# Reshaping a nanobody against the helix-turn-helix domain of a Rhodococcus resolvase

Target, the resolvase helix-turn-helix domain: MALAALEPKDLLAVWSLDRLAHSLAHLLDTVDRIRDKGAGLWSISEDIDTADPDTGPPILEIFAALKDCQRAIRREDALIGLAAARRRGRVGGRPPALTDTAVAQARTMKAHGATVTEIAGVLGVARSTVHRCLA

Starting nanobody: QVQLVESGGGLVQAGGSLRLSCAASGYTFSIIAMGWYRQAPGKERELVAGINSSGDDIYYADSVKGRFTISRDNAKNTVYLQMNSLKPEDTAVYYCAAHVPRRPPLTYWGQGTQVTVSS

This is the structural model for those sequences.
Amino acid sequence: MALAALEPKDLLAVWSLDRLAHSLAHLLDTVDRIRDKGAGLWSISEDIDTADPDTGPPILEIFAALKDCQRAIRREDALIGLAAARRRGRVGGRPPALTDTAVAQARTMKAHGATVTEIAGVLGVARSTVHRCLA
Amino acid sequence: QVQLVESGGGLVQAGGSLRLSCAASGYTFSIIAMGWYRQAPGKERELVAGINSSGDDIYYADSVKGRFTISRDNAKNTVYLQMNSLKPEDTAVYYCAAHVPRRPPLTYWGQGTQVTVSS
């Protein structure tokens, strides 16, 4: 089913979330595009309905928080890359710490039941970095 | 209103096969997606296979891929689940479901058919 054909108040039904996207980043963008069109997403295997007045809003809040975390991490990676280029030849050292914003987002995700593996995948960092952040 | 009647369940030895059928009535079958779910004692009901109205988008749970095949015959208003290489962990009540993608979405359920796979 093509996203371009969605109208307000439509419901896009899929068998599972992985049918919408091949990555978490792509999935989050697709969910936003569906919401921006005023449409709902019904993913049958996970029993997710973003248009459900009771269960939809919390699910969309989690997706939005994950997207904010991903955006913050991409900005931090760009800054780390610039710093590394300026310090040519530097090797080793402790992995970069997450920003205060990314730490807050990671804590929110954990509070809503996300696993460390899921948080690390979304943030694009090692699981050990997430463990230190949440400790 | 959709009425769904499952058949084909029973007792089978591990490694065996069963074919479940689900006859639908009371709705335009050709526009609904059909699914097979199962529920083992003490577990939540899970989607094991699904097929959209045109038959070109098919879902299988990882636990049944390669062993189960879903199909539909729109002329007979019937969906099938061919279950091969059955294992004791496939033991469950199997439910046929009709998924109507409206807002809010509606799912109609059959009454279920028991499948028991003995070791």
């Amino acid at each position: 089913m093509a996203l371009a054909a969605l109208e307000p108040k439509d419901l896009l039904a899929v068998w599972s979330l992985d049918r919408l996207a091949h990555s978490l980043a792509h999935l989050l963008d697709t969910v936003d595009r569906i919401r921006d069109k005023g449409a709902g997403l019904w993913s049958i295997s996970e029993d997710i309905d973003t248009a459900d007045p009771d269960t939809g809003p919390p699910i969309l809040e989690i997706f939005a928080a994950l997207k904010d975390c991903q955006r913050a991490i991409r900005r931090e990676d760009a800054l780390i890359g610039l710093a590394a280029a300026r310090r040519r030849g530097r090797v080793g050292g402790r992995p970069p710490a997450l920003t205060d914003t990314a730490v807050a987002q990671a804590r929110t995700m954990k509070a809503h039941g996300a696993t460390v593996t899921e948080i690390a995948g979304v943030l694009g960092v090692a699981r050990s970095t997430v463990h230190r952040c949440l400790a | 209103q959709v009425q769904l009647v499952e058949s084909g369940g029973g007792l089978v030895q591990a490694g065996g096969s069963l074919r479940l059928s689900c006859a639908a009535s009371g709705y335009t079958f050709s526009i609904i997606a059909m699914g097979w779910y199962r529920q083992a004692p003490g577990k939540e009901r899970e989607l094991v296979a699904g097929i959209n109205s045109s038959g070109d988008d098919i879902y299988y749970a990882d636990s049944v891929k390669g062993r189960f095949t879903i199909s539909r015959d729109n002329a007979k208003n019937t969906v099938y689940l061919q279950m091969n290489s059955l294992k004791p962990e496939d033991t469950a009540v199997y439910y046929c479901a009709a998924h109507v993608p409206r807002r809010p979405p509606l799912t109609y359920w059959g009454q279920g058919t028991q499948v028991t796979v003995s070791s």

The site on the target combined a hydrophobic patch (Leu11, Trp15, Trp42 and Ile44) with charged residues, including Lys9, Asp10, Arg19 and Asp49. The binder's Ala33, Leu47 and Tyr59 gathered around target Trp15, while its CDR2 loop reached Arg19 and its CDR3 loop covered Trp42. Residues are numbered sequentially along each chain, without an antibody numbering scheme.

Every structure and binding outcome here was computed, and none was measured. Each mutant was built on the baseline, the best design up to that point, and compared with it.

## 1. p.His99Phe

Grafting p.His99Phe onto the starting nanobody improved its predicted grip on the target. In CDR3, His99 had rested against target Trp15, Trp42 and Ile44, and phenylalanine kept the same neighbours. A nonpolar ring probably suited this greasy patch better than histidine, whose polar nitrogens are costly to bury. This mutant became the baseline.

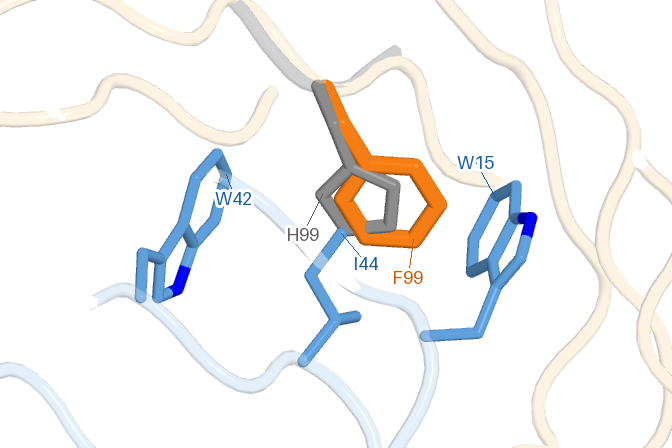
The p.His99Phe swap, with the old side chain in gray, the new one in orange and target Trp15, Trp42 and Ile44 in blue. The close-ups each come from a single predicted structure, whose polar contacts are dashed; the text follows the consensus of the predictions, so the two can differ.

## 2. p.Leu106Phe

With p.Leu106Phe, the binder was predicted to bind far less avidly. Leu106 in CDR3 had only grazed target Trp42, yet the mutant could not be placed reliably on the target. The larger, rigid ring may have disturbed the loop. The swap was dropped.

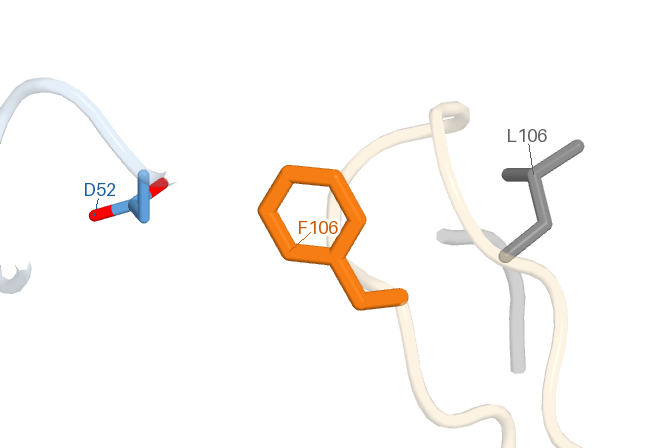
The p.Leu106Phe swap, shown with target Asp52.

## 3. p.Pro105Gly

All told, the p.Pro105Gly mutant was computed to bind more weakly, and it was set aside. Pro105 in CDR3 had nestled against target Leu11, Trp42 and Asp49. Glycine, with no side chain to pack, instead made a backbone hydrogen bond to target Asp47.

The whole binder also shifted. Its Ala33 moved from target Trp15 to Trp42 and Ile44, and its Asn52 gained a hydrogen bond to the backbone of target Ala13. Binder Leu47 left target Ser45, and binder Asp57 lost its backbone bond to Trp15.

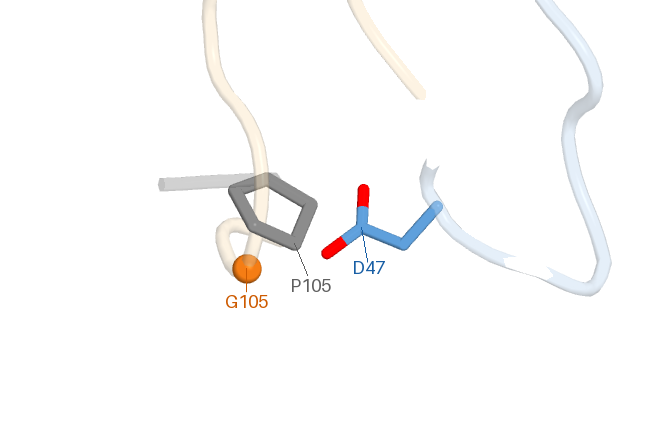
The p.Pro105Gly swap near target Asp47, with the old binder laid onto the new pose.

## 4. p.Arg103Tyr/p.Pro105Gly

Adding p.Arg103Tyr/p.Pro105Gly to the baseline greatly loosened its modelled grip. Arg103 in CDR3 had lain against target Lys9 and Ala51 and hydrogen-bonded to the backbones of Asp10 and Gly38. Tyr103 found no lasting partner, while Gly105 bonded to target Asp47 and the binder shifted as in mutant 3. The result was poorer than with Gly105 alone, suggesting that losing the arginine's contacts cost something in this setting. Neither swap was kept.

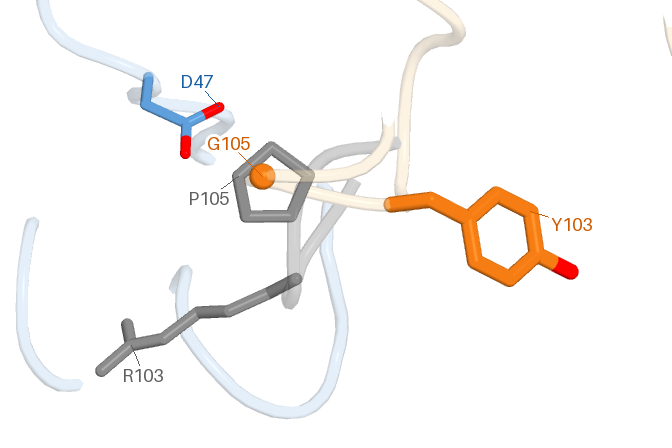
The p.Arg103Tyr/p.Pro105Gly swaps and target Asp47, with the old binder laid onto the new pose.

## 5. p.Pro105Gly/p.Leu106Tyr

With p.Pro105Gly/p.Leu106Tyr, the binder was expected to bind less avidly, so the baseline stood. Gly105 again traded proline's packing for a backbone bond to target Asp47 in the shifted pose. Tyr106 lacked any persistent contact, where leucine had brushed target Trp42. The tyrosine thus offered no evident rescue.

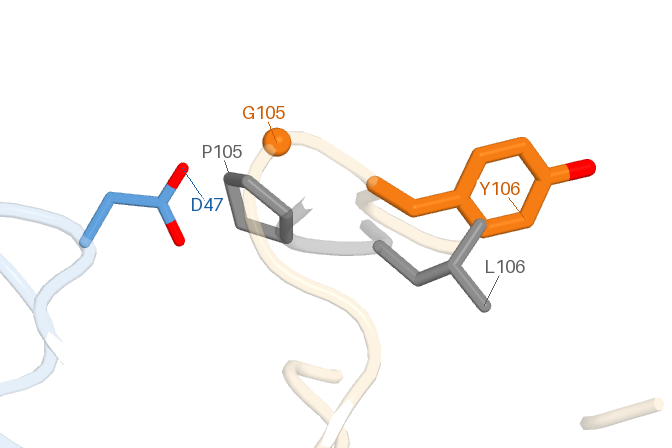
The p.Pro105Gly/p.Leu106Tyr swaps and target Asp47, with the old binder superposed on the new pose.

## 6. p.Arg102Asp/p.Arg103Tyr

Overall, the p.Arg102Asp/p.Arg103Tyr mutant was predicted to bind more weakly. CDR3 position 102 skimmed target Leu11 with either charge. Tyr103 retained target Ala51 but gave up arginine's packing against Lys9 and its bonds to the Asp10 and Gly38 backbones. Binder Asp57 gained a hydrogen bond to target Trp15, apparently too little compensation. The pair was not adopted.

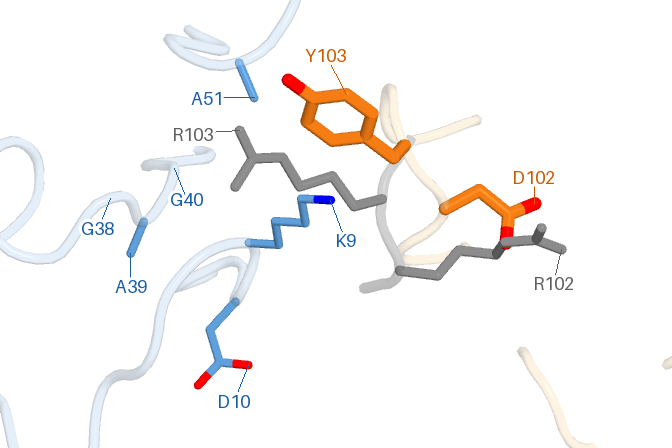
The p.Arg102Asp/p.Arg103Tyr swaps with target Lys9, Asp10, Gly38, Ala39, Gly40 and Ala51.

## 7. p.Pro105Trp

Grafting p.Pro105Trp onto the baseline sharply loosened its predicted grip. Tryptophan left proline's place against target Leu11, Trp42 and Asp49, packing against Asp47 and making a backbone bond to it. The binder shifted as in mutant 3. Since both a tiny and a bulky replacement produced this shift, proline's shape probably helped hold this baseline in position. The swap was discarded.

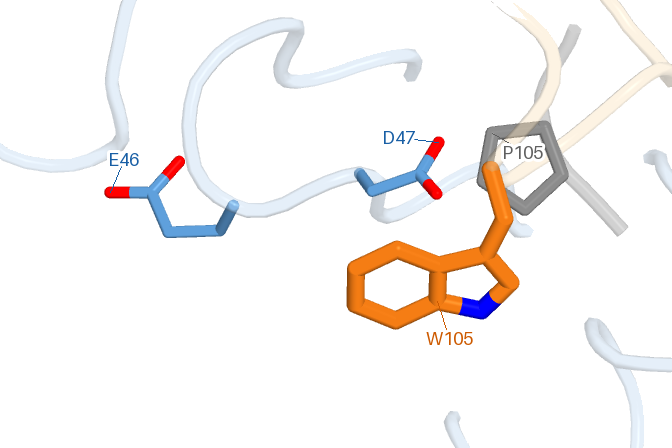
The p.Pro105Trp swap near target Glu46 and Asp47, with the old binder laid onto the new pose.

## 8. p.Ser53Leu/p.Pro105Gly

With p.Ser53Leu/p.Pro105Gly, the binder was predicted to bind more avidly. This time the pose held, and Gly105 replaced proline's packing with a backbone hydrogen bond to target Asp49. Binder Arg103 gained packing against target Ala39, and binder Pro104 against target Ala51.

Only Leu53 distinguished this design from mutant 3, so it made the difference when glycine was present. Yet neither serine nor leucine at this CDR2 position had a stable target contact, leaving the mechanism unexplained. Both swaps entered the baseline.

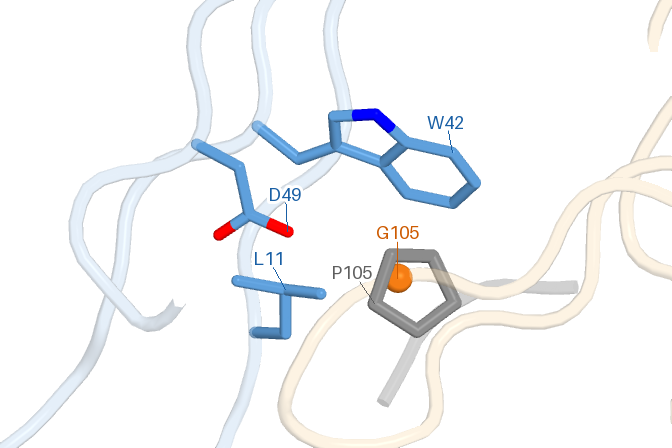
The p.Pro105Gly swap with target Leu11, Trp42 and Asp49.

## 9. p.Asp57Asn/p.Phe99Asn

All told, the p.Asp57Asn/p.Phe99Asn mutant was computed to bind far more weakly, and it was rejected. No dependable pose emerged. In CDR2, Asn57 lacked the charge behind the salt bridge to target Arg19, while Asn99 offered a small polar amide where a ring had met Trp15, Trp42 and Ile44. Either loss could have been responsible.

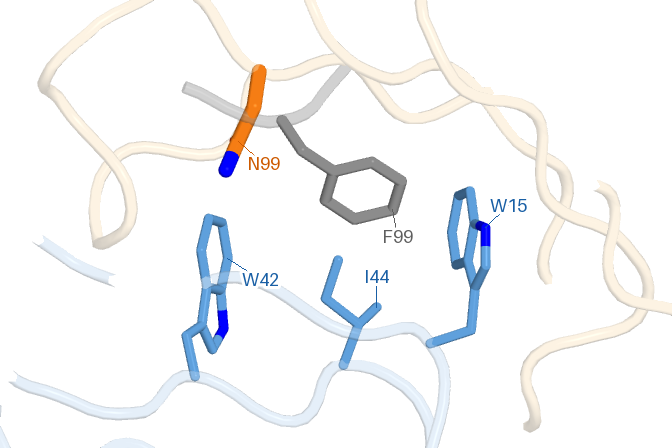
The p.Phe99Asn swap with target Trp15, Trp42 and Ile44, the mutant laid onto the earlier design's pose.

## 10. p.Ile58Thr

Introducing p.Ile58Thr greatly weakened the baseline's modelled grip. This CDR2 residue kept its backbone hydrogen bond to target Arg19, but the binder slid as in mutant 3, with its Ala33 and Asp57 losing their contacts to target Trp15. Isoleucine's larger, nonpolar side chain may have braced the loop, and it stayed.

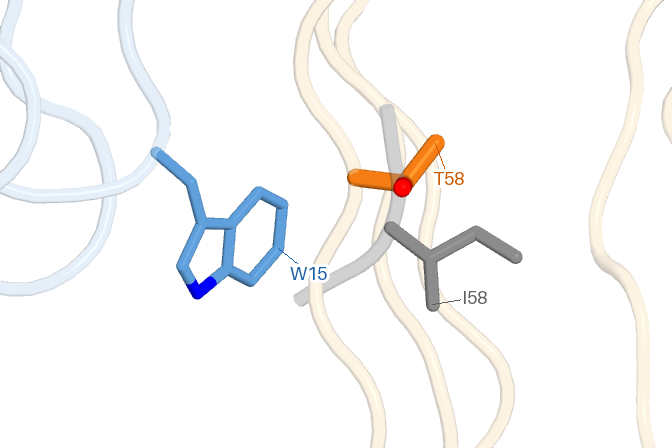
The p.Ile58Thr swap, shown with target Trp15.

## 11. p.Val100Phe

With p.Val100Phe, the binder was expected to bind much less avidly. Either residue at this CDR3 position made only glancing contact with target Trp42, and the losses appeared elsewhere. Binder Asp57 lost its backbone bond to target Trp15, binder Tyr59 left target Ser45, and binder Arg103 lost its bond to the target's Asp10 backbone. The added bulk plausibly strained the wider fit, and valine was retained.

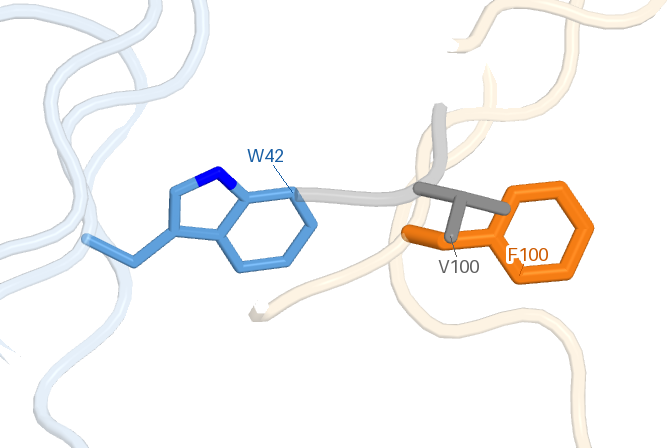
The p.Val100Phe swap near target Trp42, with the old binder laid onto the new pose.

## 12. p.Phe99Val/p.Gly105Lys

Taken together, p.Phe99Val/p.Gly105Lys gave far weaker predicted binding, and the pair was dropped. With no trustworthy pose, the explanation is tentative. Valine may have been too short to span target Trp15, Trp42 and Ile44, and lysine may have crowded the spot where glycine's backbone met target Asp49.

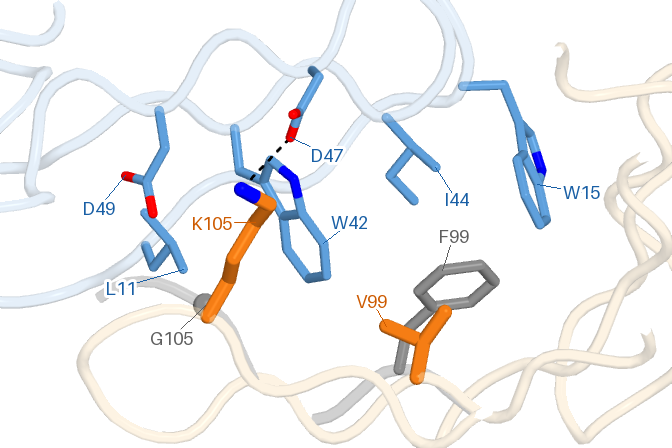
The p.Phe99Val/p.Gly105Lys swaps with target Leu11, Trp15, Trp42, Ile44, Asp47 and Asp49.

## 13. p.Phe99Tyr/p.Pro104Asp

Grafting p.Phe99Tyr/p.Pro104Asp onto the baseline severely loosened its computed grip and left its placement uncertain. Tyrosine added a hydroxyl to the ring that had faced the hydrophobic patch. Aspartate replaced a CDR3 proline that had rested on target Ala51 and Asp52, possibly setting like charges together. The two effects could not be separated, and neither swap was kept.

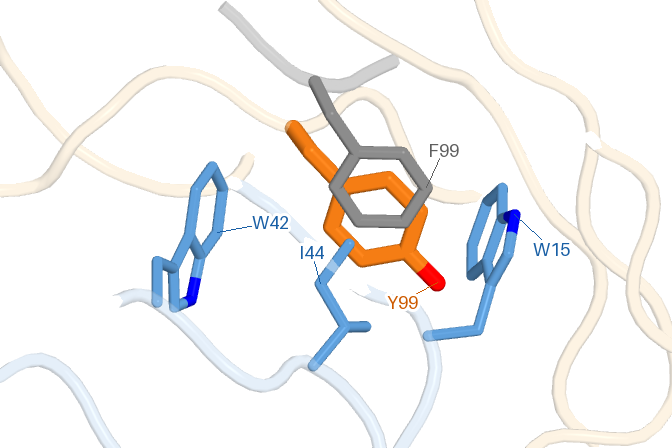
The p.Phe99Tyr swap with target Trp15, Trp42 and Ile44.

## 14. p.Asp57Leu/p.Leu106Gly

With p.Asp57Leu/p.Leu106Gly, the binder was predicted to bind far less avidly. Leu57 preserved the backbone bond to target Trp15 but could not form the salt bridge to Arg19. Gly106 remained at the fringe of target Trp42, while binder Arg103 lost target Gly38 and Ala39, and binder Pro104 lost Ala51. The missing charge and a slacker CDR3 may both have contributed. The baseline was unchanged.

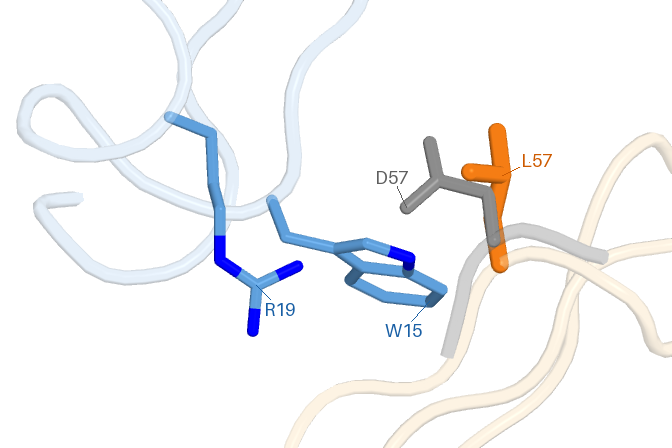
The p.Asp57Leu swap with target Trp15 and Arg19.

## 15. p.Ile32Phe/p.Ile58Thr

Overall, the p.Ile32Phe/p.Ile58Thr mutant was modelled as binding much more weakly, and it was set aside. Ile32 in CDR1 had lightly brushed target Ala13, and the backbone of Ile58 had bonded to target Arg19, but the mutant had no convincing pose. Thr58 had already been costly alone, so the part played by Phe32 remained unclear.

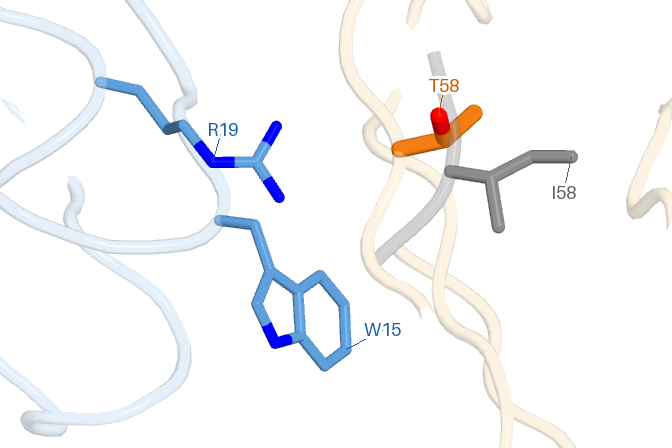
The p.Ile58Thr swap with target Trp15 and Arg19.

## 16. p.Gly50Glu/p.Arg102Phe

Adding p.Gly50Glu/p.Arg102Phe to the baseline greatly loosened its predicted grip, and no reliable pose was found. Gly50 in CDR2 had just reached target Trp15, as Arg102 had target Leu11. Glutamate may have forced bulk and charge into a tight space beside the tryptophan, although Phe102 could also have been at fault. Both swaps were discarded.

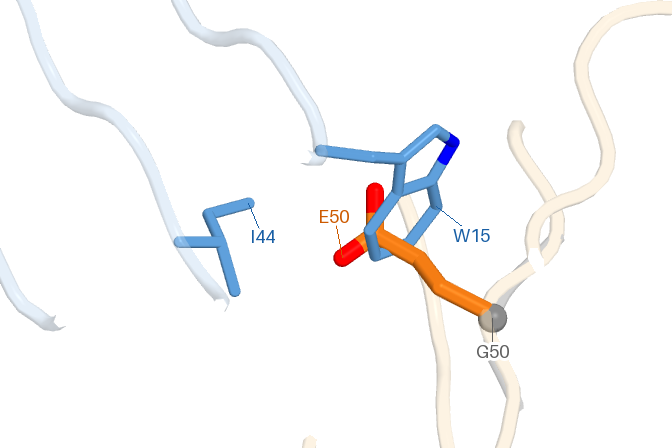
The p.Gly50Glu swap with target Trp15 and Ile44, the mutant laid onto the earlier design's pose.

## 17. p.Met34Thr/p.Phe99His

With p.Met34Thr/p.Phe99His, the binder was expected to bind less avidly, and the baseline stood. CDR1 position 34 stayed in marginal contact with target Trp15. The restored His99 packed against target Trp42 and Ile44 but no longer against Trp15. This agreed with the preference for phenylalanine in mutant 1, though Thr34 may have added to the loss.

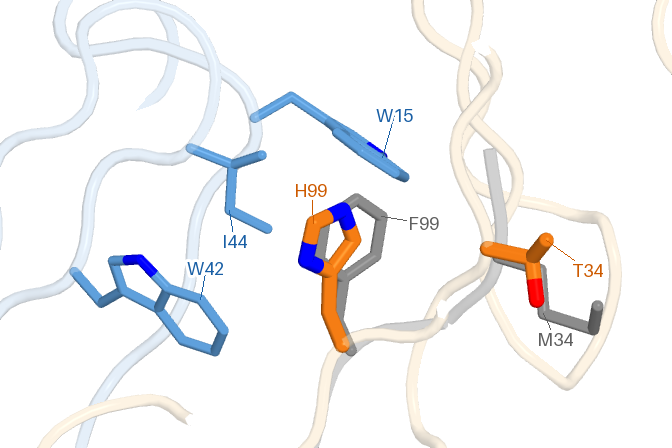
The p.Met34Thr/p.Phe99His swaps with target Trp15, Trp42 and Ile44.

## 18. p.Arg102Asp/p.Arg103Tyr

All told, the p.Arg102Asp/p.Arg103Tyr mutant was now predicted to bind more strongly, and it became the baseline. Asp102 still only skimmed target Leu11. Tyr103 gave up arginine's hydrogen bonds but lay against target Lys9, Asp10, Ala39 and Ala51, whereas in mutant 6 it had reached only Ala51. The Leu53/Gly105 background, acquired since then, may have let CDR3 seat the ring more fully. Neither swap was tested alone here, so the credit belongs to the pair.

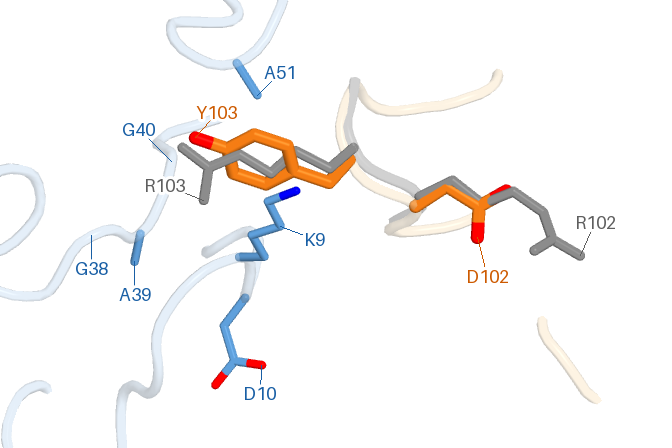
The p.Arg102Asp/p.Arg103Tyr swaps beside target Lys9, Asp10, Gly38, Ala39, Gly40 and Ala51.

## The best design and what the target wants

Mutant 18 was the best design overall, carrying p.Ser53Leu/p.His99Phe/p.Arg102Asp/p.Arg103Tyr/p.Pro105Gly. Its predicted binding was far better than that of the starting nanobody, and its interface was modelled with confidence.

Final nanobody: QVQLVESGGGLVQAGGSLRLSCAASGYTFSIIAMGWYRQAPGKERELVAGINLSGDDIYYADSVKGRFTISRDNAKNTVYLQMNSLKPEDTAVYYCAAFVPDYPGLTYWGQGTQVTVSS

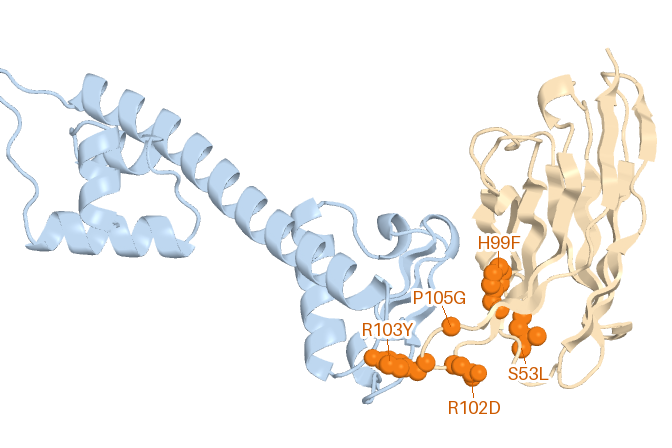
The whole final complex, with the target in pale blue, the binder in pale orange and the side chains that differ from the start as orange spheres.

The predictions favored a nonpolar aromatic ring, phenylalanine, at binder position 99, set against target Trp15, Trp42 and Ile44. Around it, the binder's small Ala33, aliphatic Leu47 and aromatic Tyr59 packed against Trp15. In CDR2, they favored keeping acidic Asp57 opposite target Arg19, with hydrophobic Ile58 beside it.

In CDR3, the preferences depended on context. Proline was favored at 105 until Leu53 accompanied glycine, whose backbone then bonded to target Asp49. Only on that background did Asp102 with aromatic Tyr103 outperform the original arginines, with Pro104 resting on target Ala51 and Asp52. A swap that fails on one baseline can therefore deserve another try on the next.

The predictions argued against phenylalanine at binder positions 100 and 106, tryptophan at 105 and threonine at 58. Less directly, from paired swaps, they warned against losing the charge at 57, putting glutamate at 50, or making 99 smaller or more polar. A residue with little target contact was not necessarily free to change, and every mutant that slid the binder's Ala33 off target Trp15 was predicted to bind more weakly.